# Mutating a minibinder against phosphoadenosine phosphosulphate reductase

The target is phosphoadenosine phosphosulphate reductase.

Target sequence: MGNNKIVCWWSGGITSAVACKLAIDIYGTDNCRVIMIDTKNEHPDTYRFKNDCEKWYGLSIEIITGIGEKYGNIFDVWRKHKSLNTATGAICSTNLKRLVREKWEKTNEFKHQVFGFEFDKKEFNRALSMTLNHGTRTKAIYPLLLFGYDKKDCLKIVEEQGIEVPLMYQLGFQNNNCFGSGLTPNGQ

Starting binder sequence: MKLIELMEEYVEEIQKLARKFQKKIKKKDDLDDDEIDELLDEFSDAFKKLSKKYAKIAKKIIKKDN

The two are predicted to dock like this:
Amino acid sequence: MGNNKIVCWWSGGITSAVACKLAIDIYGTDNCRVIMIDTKNEHPDTYRFKNDCEKWYGLSIEIITGIGEKYGNIFDVWRKHKSLNTATGAICSTNLKRLVREKWEKTNEFKHQVFGFEFDKKEFNRALSMTLNHGTRTKAIYPLLLFGYDKKDCLKIVEEQGIEVPLMYQLGFQNNNCFGSGLTPNGQ
Amino acid sequence: MKLIELMEEYVEEIQKLARKFQKKIKKKDDLDDDEIDELLDEFSDAFKKLSKKYAKIAKKIIKKDN
Repeated sequence: MGNNKIVCWWSGGITSAVACKLAIDIYGTDNCRVIMIDTKNEHPDTYRFKNDCEKWYGLSIEIITGIGEKYGNIFDVWRKHKSLNTATGAICSTNLKRLVREKWEKTNEFKHQVFGFEFDKKEFNRALSMTLNHGTRTKAIYPLLLFGYDKKDCLKIVEEQGIEVPLMYQLGFQNNNCFGSGLTPNGQ
Repeated sequence: MKLIELMEEYVEEIQKLARKFQKKIKKKDDLDDDEIDELLDEFSDAFKKLSKKYAKIAKKIIKKDN
């Protein structure tokens, strides 16, 4: 049981939050780990949402940070790359999270990795890309696709649980491009 | 219990679909960008169809447990 757990990536978004809960419901709390990659670029309300989700899941959400000790947050990465390059462009938290997860994957054991791709045409392409490029290594599973849940379904589920949705959604943002989405390989 | 079996079966079907796609790409070494895009659209649609099938089953399981 111990080293073949379902690893649920928690991004601070409502789709990842529901995907984590579904995986926990399917596999059981004893068989799941929930992990947040904290790039130290998160809105403070993300940590409130994290605490609410921990109560919901009955599990602590583990935190892993940066790309080892070289990069503490996105500003450290941007400062280093800005001084060294004109060809690589800006790096945001999405790229940082992808690099951290890919490194973690190479050095850790797991049964599956959970990704919160919603039931949407663009998201099927992301899931297909992940499965084709990393399927046997990543062992990805997609609970939202299994249940046919889109973002609206996820918002409803979170609200029905009595959890306040993250502030970015209340302000009318649809996605957080640089605020904690992007655990996918090769995504923009 | 049924949901865990359904998830594992779904994952196997996704892997089978991915292997079919890889086989088609390997068989046609000189695919241009338009041909690759058409294959991606074909497999993306197949993936969507597979997911719709499994979502119906998953929702029935949830309703029985309510």

All structures and binding changes described here are computed predictions, not laboratory measurements.

## 1. Y10P

Mutating Y to P at position 10 is predicted to impair binding severely. Y10, in the binder's first helix, rests against the target's L146, and with proline the model finds no reliable binding mode. Proline removes the aromatic ring and cannot donate a backbone hydrogen bond, so it probably disturbs the helix too. The starting design remains the running best.

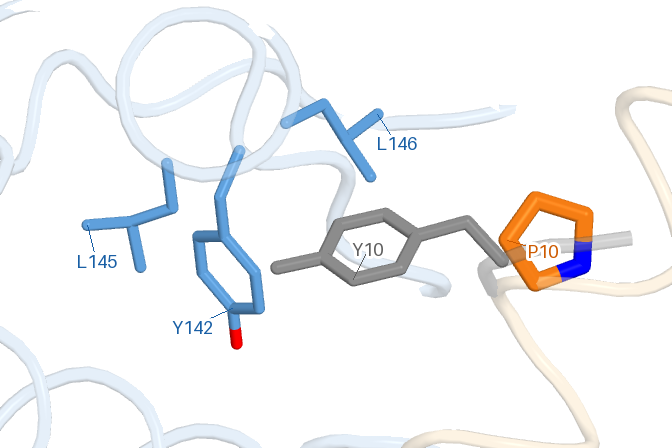
Y to P at binder position 10 near target Y142, L145 and L146, with the old side chain gray, the new one orange and target residues blue. Here and below, any dashes link polar atoms that lie close in one sampled model; only those that persist from model to model count as bonds in the text.

## 2. L3M

Changing L to M at position 3 is predicted to be tolerated, with no clear gain. Near the start of the first helix, leucine contacts the target's F147; methionine keeps that contact and also reaches I26. Either hydrophobic side chain seems to suit this spot, and the running best keeps L3.

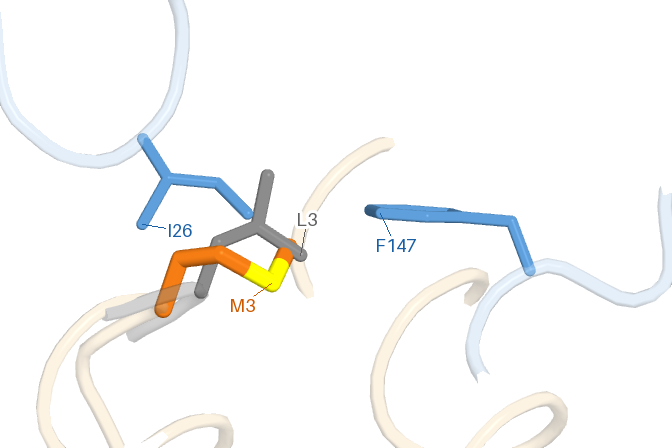
L to M at binder position 3, with target I26 and F147.

## 3. E8Y

The design with E to Y at position 8 ranks far worse. From the first helix, E8 hydrogen-bonds to the target's Y27 and H112 and lies against the latter. Tyrosine leaves the binder's placement uncertain, perhaps because a bulky, neutral ring is a poor substitute for a flexible, charged side chain. The mutation is dropped.

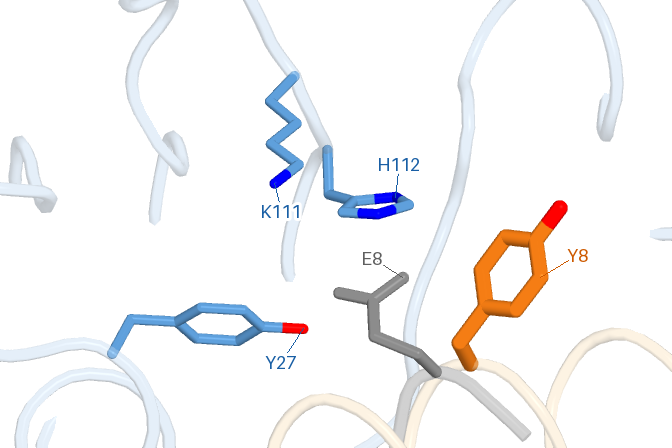
E to Y at binder position 8, with target Y27, K111 and H112.

## 4. E8R

With E to R at position 8, the binder ranks about level with the running best. Arginine gives up the hydrogen bonds to target Y27 and H112 and makes no stable contact of its own. Other contacts shift: binder S51 gains target F119, for example, while binder F21 loses target L132. Glutamate's hydrogen bonds therefore appear dispensable, at least with another long, charged residue in its place. E8 stays.

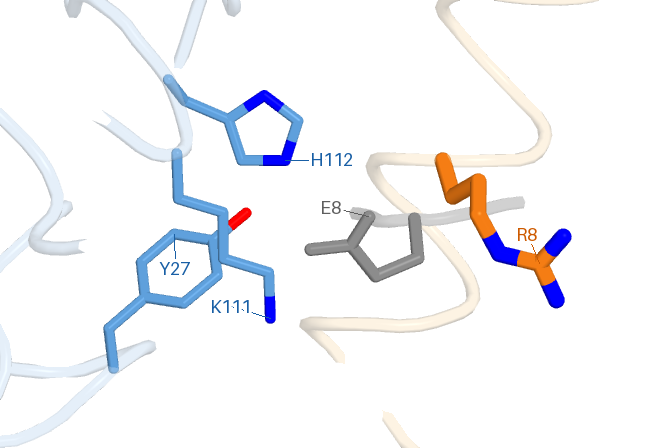
E to R at binder position 8, with target Y27, K111 and H112.

## 5. I14M

Replacing I with M at position 14 is predicted to impair binding. This first-helix isoleucine touches target T131 and Y142, whereas methionine reaches only Y142. The binder also loses Q15's hydrogen bond to the target's G135 backbone and F47's contact with Y142. A branched side chain may fill this space better, and the running best retains I14.

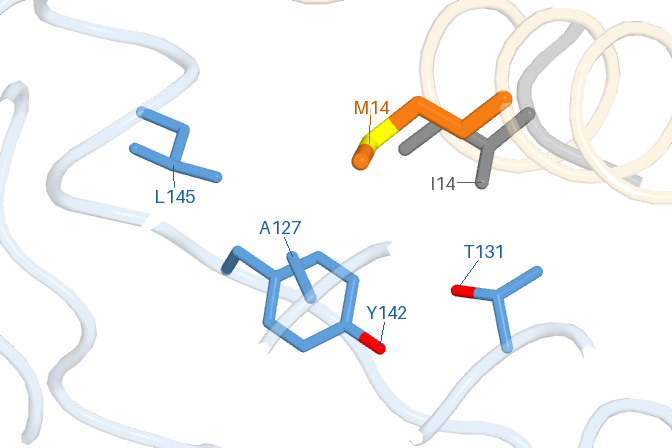
I to M at binder position 14, with target A127, T131, Y142 and L145.

## 6. M7W

The mutation M to W at position 7 is predicted to be very damaging. M7 extends from the first helix into a hydrophobic patch formed by target Y27, I141, P143 and L146. With tryptophan, no dependable complex emerges, plausibly because its large, rigid rings cannot follow the same contours. It is discarded.

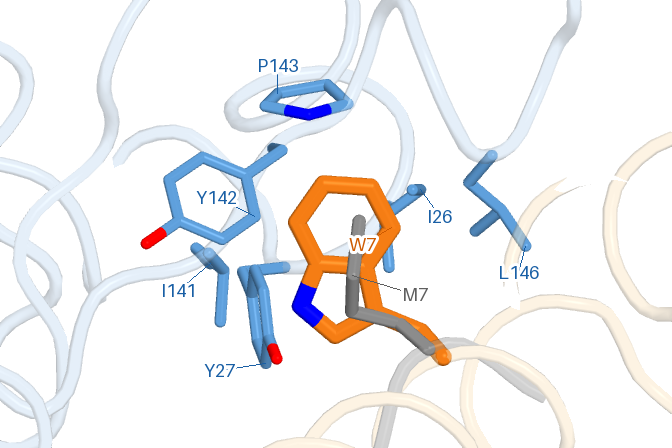
M to W at binder position 7, with target Y27, I141, P143 and L146.

## 7. E8M

A design carrying E to M at position 8 is predicted to bind worse. The model cannot place it with confidence, so nothing identifiable replaces the hydrogen bonds to target Y27 and H112. Methionine is long and flexible but uncharged, which suggests that length alone is insufficient here. The running best is unchanged.

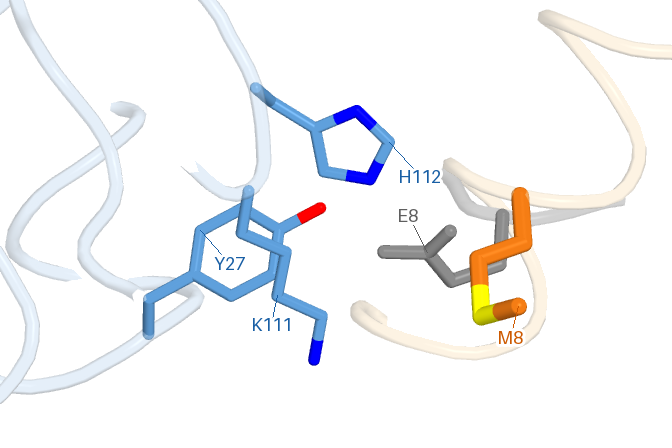
E to M at binder position 8, with target Y27, K111 and H112.

## 8. M7L

Swapping M for L at position 7 ranks far worse. Leucine is hydrophobic and similar in size, yet the fit against target Y27, I141, P143 and L146 gives way to an uncertain pose. This patch may need the reach and flexibility of an unbranched chain, so greasiness alone seems not to be enough. M7 stays.

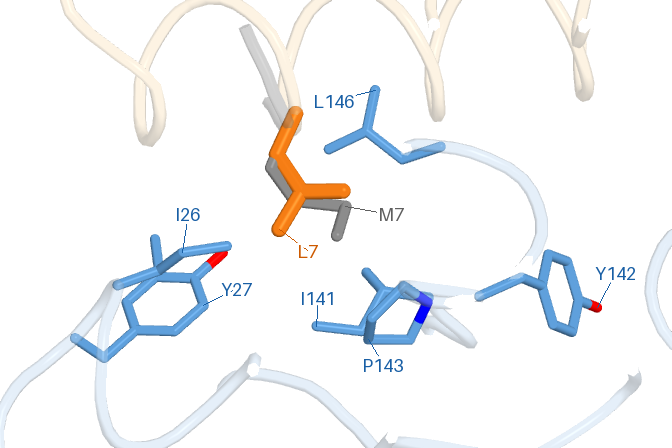
M to L at binder position 7, with target Y27, I141, P143 and L146.

## 9. Q15F

Mutating Q to F at position 15 leaves predicted binding about the same. The first-helix glutamine hydrogen-bonds to the backbone of target G135, in a loop, while phenylalanine lies against G135 and T131. Elsewhere, binder S51 and A55 gain target F119 and F147, respectively, and binder F47 loses target Y142. These exchanges may cancel out, and the mutation is not carried forward.

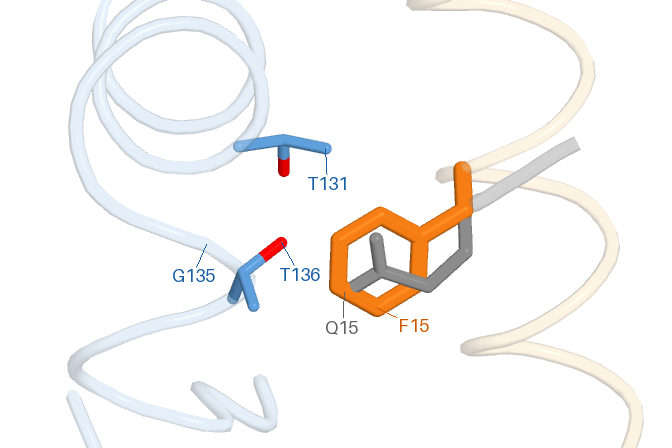
Q to F at binder position 15, with target T131, G135 and T136.

## 10. A18F

With A to F at position 18, the design is predicted to bind much worse. Alanine lets the first helix sit close to target T131 and L132. Phenylalanine yields no trustworthy pose, probably because there is too little room for a ring. The running best keeps A18.

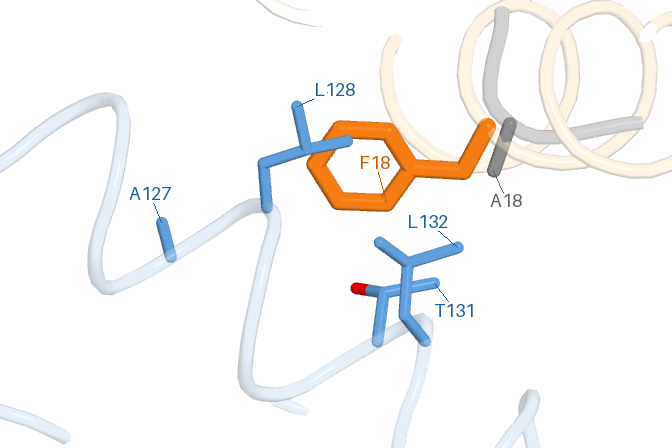
A to F at binder position 18, with target A127, L128, T131 and L132.

## 11. M7Y

Changing M to Y at position 7 is predicted to impair binding greatly. Methionine's contacts with target Y27, I141, P143 and L146 again give way to an unresolved binding mode. Tryptophan, leucine and tyrosine all lack its slender, flexible shape, which may be what this patch requires. The mutation is rejected.

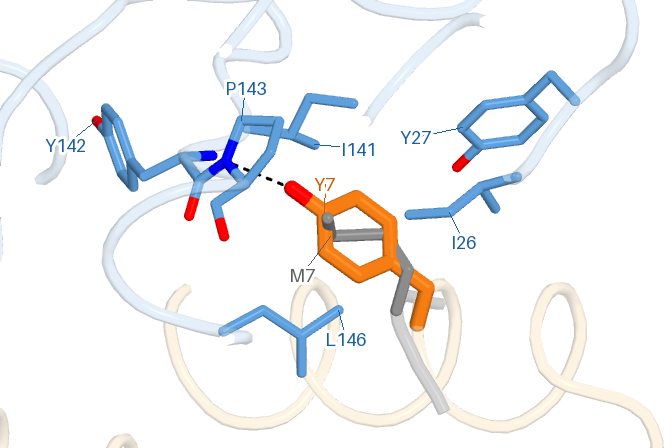
M to Y at binder position 7, with target Y27, I141, P143 and L146.

## 12. E8N

The mutation E to N at position 8 ranks worse. Asparagine can form hydrogen bonds, but it is shorter than glutamate and neutral, and the model offers no convincing arrangement to replace the bonds to target Y27 and H112. Polarity alone seems insufficient. The starting design is still the running best.

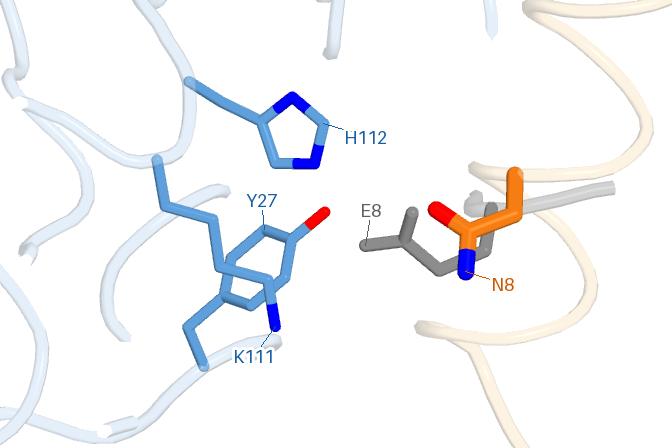
E to N at binder position 8, with target Y27, K111 and H112.

## 13. S44V

Replacing S with V at position 44 is predicted to improve binding greatly. In the binder's second helix, serine hydrogen-bonds to target N125; valine instead presses against F124. A small hydrophobic group may suit this aromatic neighbour better than a hydroxyl does.

The wider interface also adjusts, which may contribute. Binder E8 gains a salt bridge to target K111, and binder F43 and S51 pick up target L128 and L146, respectively, while binder I14, F21 and F47 each lose some packing. This design becomes the running best.

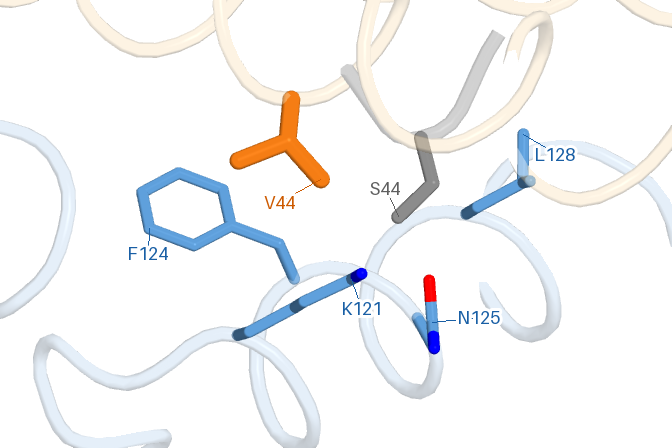
S to V at binder position 44, with target K121, F124, N125 and L128.

## 14. A55Y

On the V44 background, A to Y at position 55 is predicted to be highly damaging. This second-helix alanine sits against target L146 and F147. Tyrosine keeps both and adds G148, but the salt bridge from binder D41 to target K121 disappears, as does the contact between binder F21 and target L128. The ring may push the binder out of position, although the contacts do not fully explain so large a drop. A55 is retained.

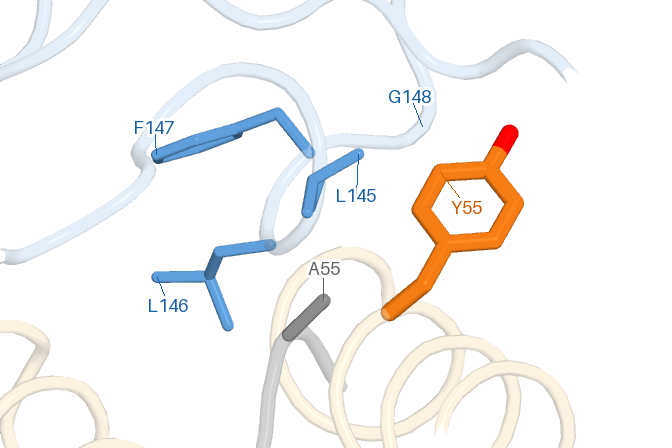
A to Y at binder position 55, with target L145, L146, F147 and G148.

## 15. E8A

The design with E to A at position 8 ranks far below the running best. In that background, glutamate forms a salt bridge with target K111 and a hydrogen bond with H112, whereas alanine only grazes H112. Losing these interactions may matter, but arginine was tolerated in the starting design without steady contacts. A preference for a long, charged residue fits all the variants, though the contacts do not explain it. E8 stays.

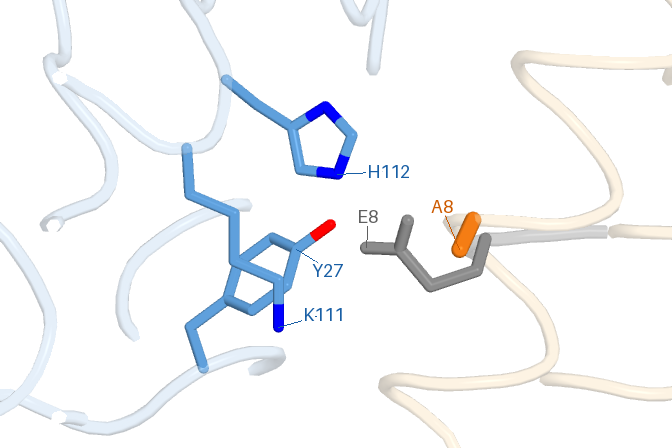
E to A at binder position 8, with target Y27, K111 and H112.

## 16. K48Y

Mutating K to Y at position 48 is predicted to be advantageous. From the second helix, lysine lies against target F119 and F124; tyrosine keeps both and adds K121. Its ring probably complements the phenylalanines better, and removing a positive charge near K121 may help. The first helix also shifts its contacts: binder L3, I4 and L6 gain packing, while E8 loses its salt bridge to target K111. The new running best carries V44 and Y48.

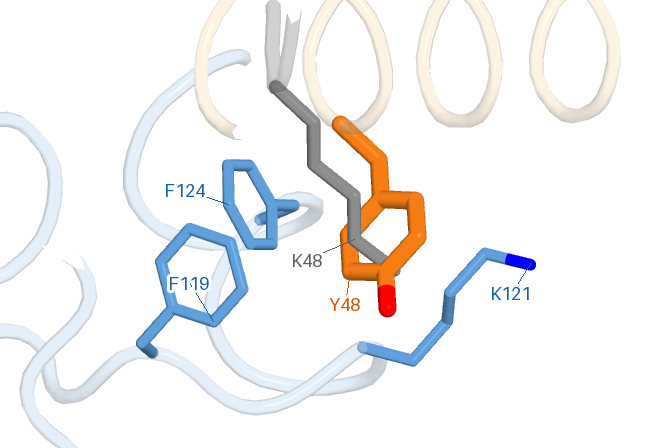
K to Y at binder position 48, with target F119, K121 and F124.

## 17. F43I

With F to I at position 43, the design is predicted to bind worse. The second-helix phenylalanine only brushes target L128, and isoleucine engages it more fully. However, binder Q22 loses its hydrogen bond to the target's L132 backbone, V44 loses target N125, and F47 loses target Y142. F43 may help position its neighbours, so a local gain could cost more elsewhere. The mutation is dropped.

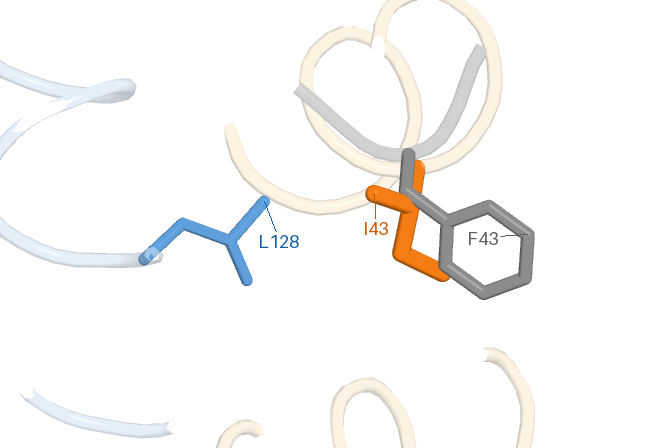
F to I at binder position 43, with target L128.

## The final design

The best design overall combines S to V at position 44 with K to Y at position 48. It ranks far better than the start, and its interface is predicted with confidence.

Final binder sequence: MKLIELMEEYVEEIQKLARKFQKKIKKKDDLDDDEIDELLDEFVDAFYKLSKKYAKIAKKIIKKDN

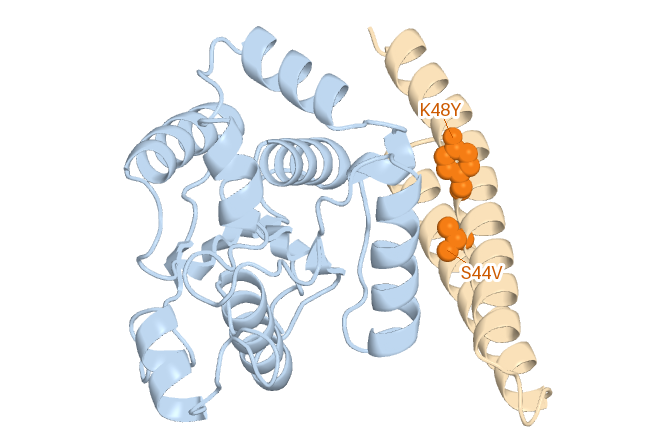
The final complex, with the target pale blue, the binder pale orange and the mutated side chains, V44 and Y48, as orange spheres.

## What the predictions favor

The predictions favor a largely hydrophobic face across both binder helices. The gains come on the second helix, beside target F119, K121, F124 and N125: a small nonpolar residue at position 44 and an aromatic one at 48. In the final model, V44 rests on N125 rather than F124, and binder D45 pairs with target K121. Binder F47, never mutated, covers the adjoining target surface from F124 to L145.

On the first helix, the favored residues are flexible methionine at position 7, against target Y27, I141, P143 and L146, and branched isoleucine at 14, against T131 and Y142. Position 8, near target H112, appears to prefer a long, charged side chain. Positions 3 and 15 are more forgiving, accepting methionine and phenylalanine, respectively.

The predictions argue against proline at position 10, leucine or aromatic rings at 7, neutral residues at 8, isoleucine at 43, and bulky rings at 18 and 55, where alanine lets the binder approach the target closely.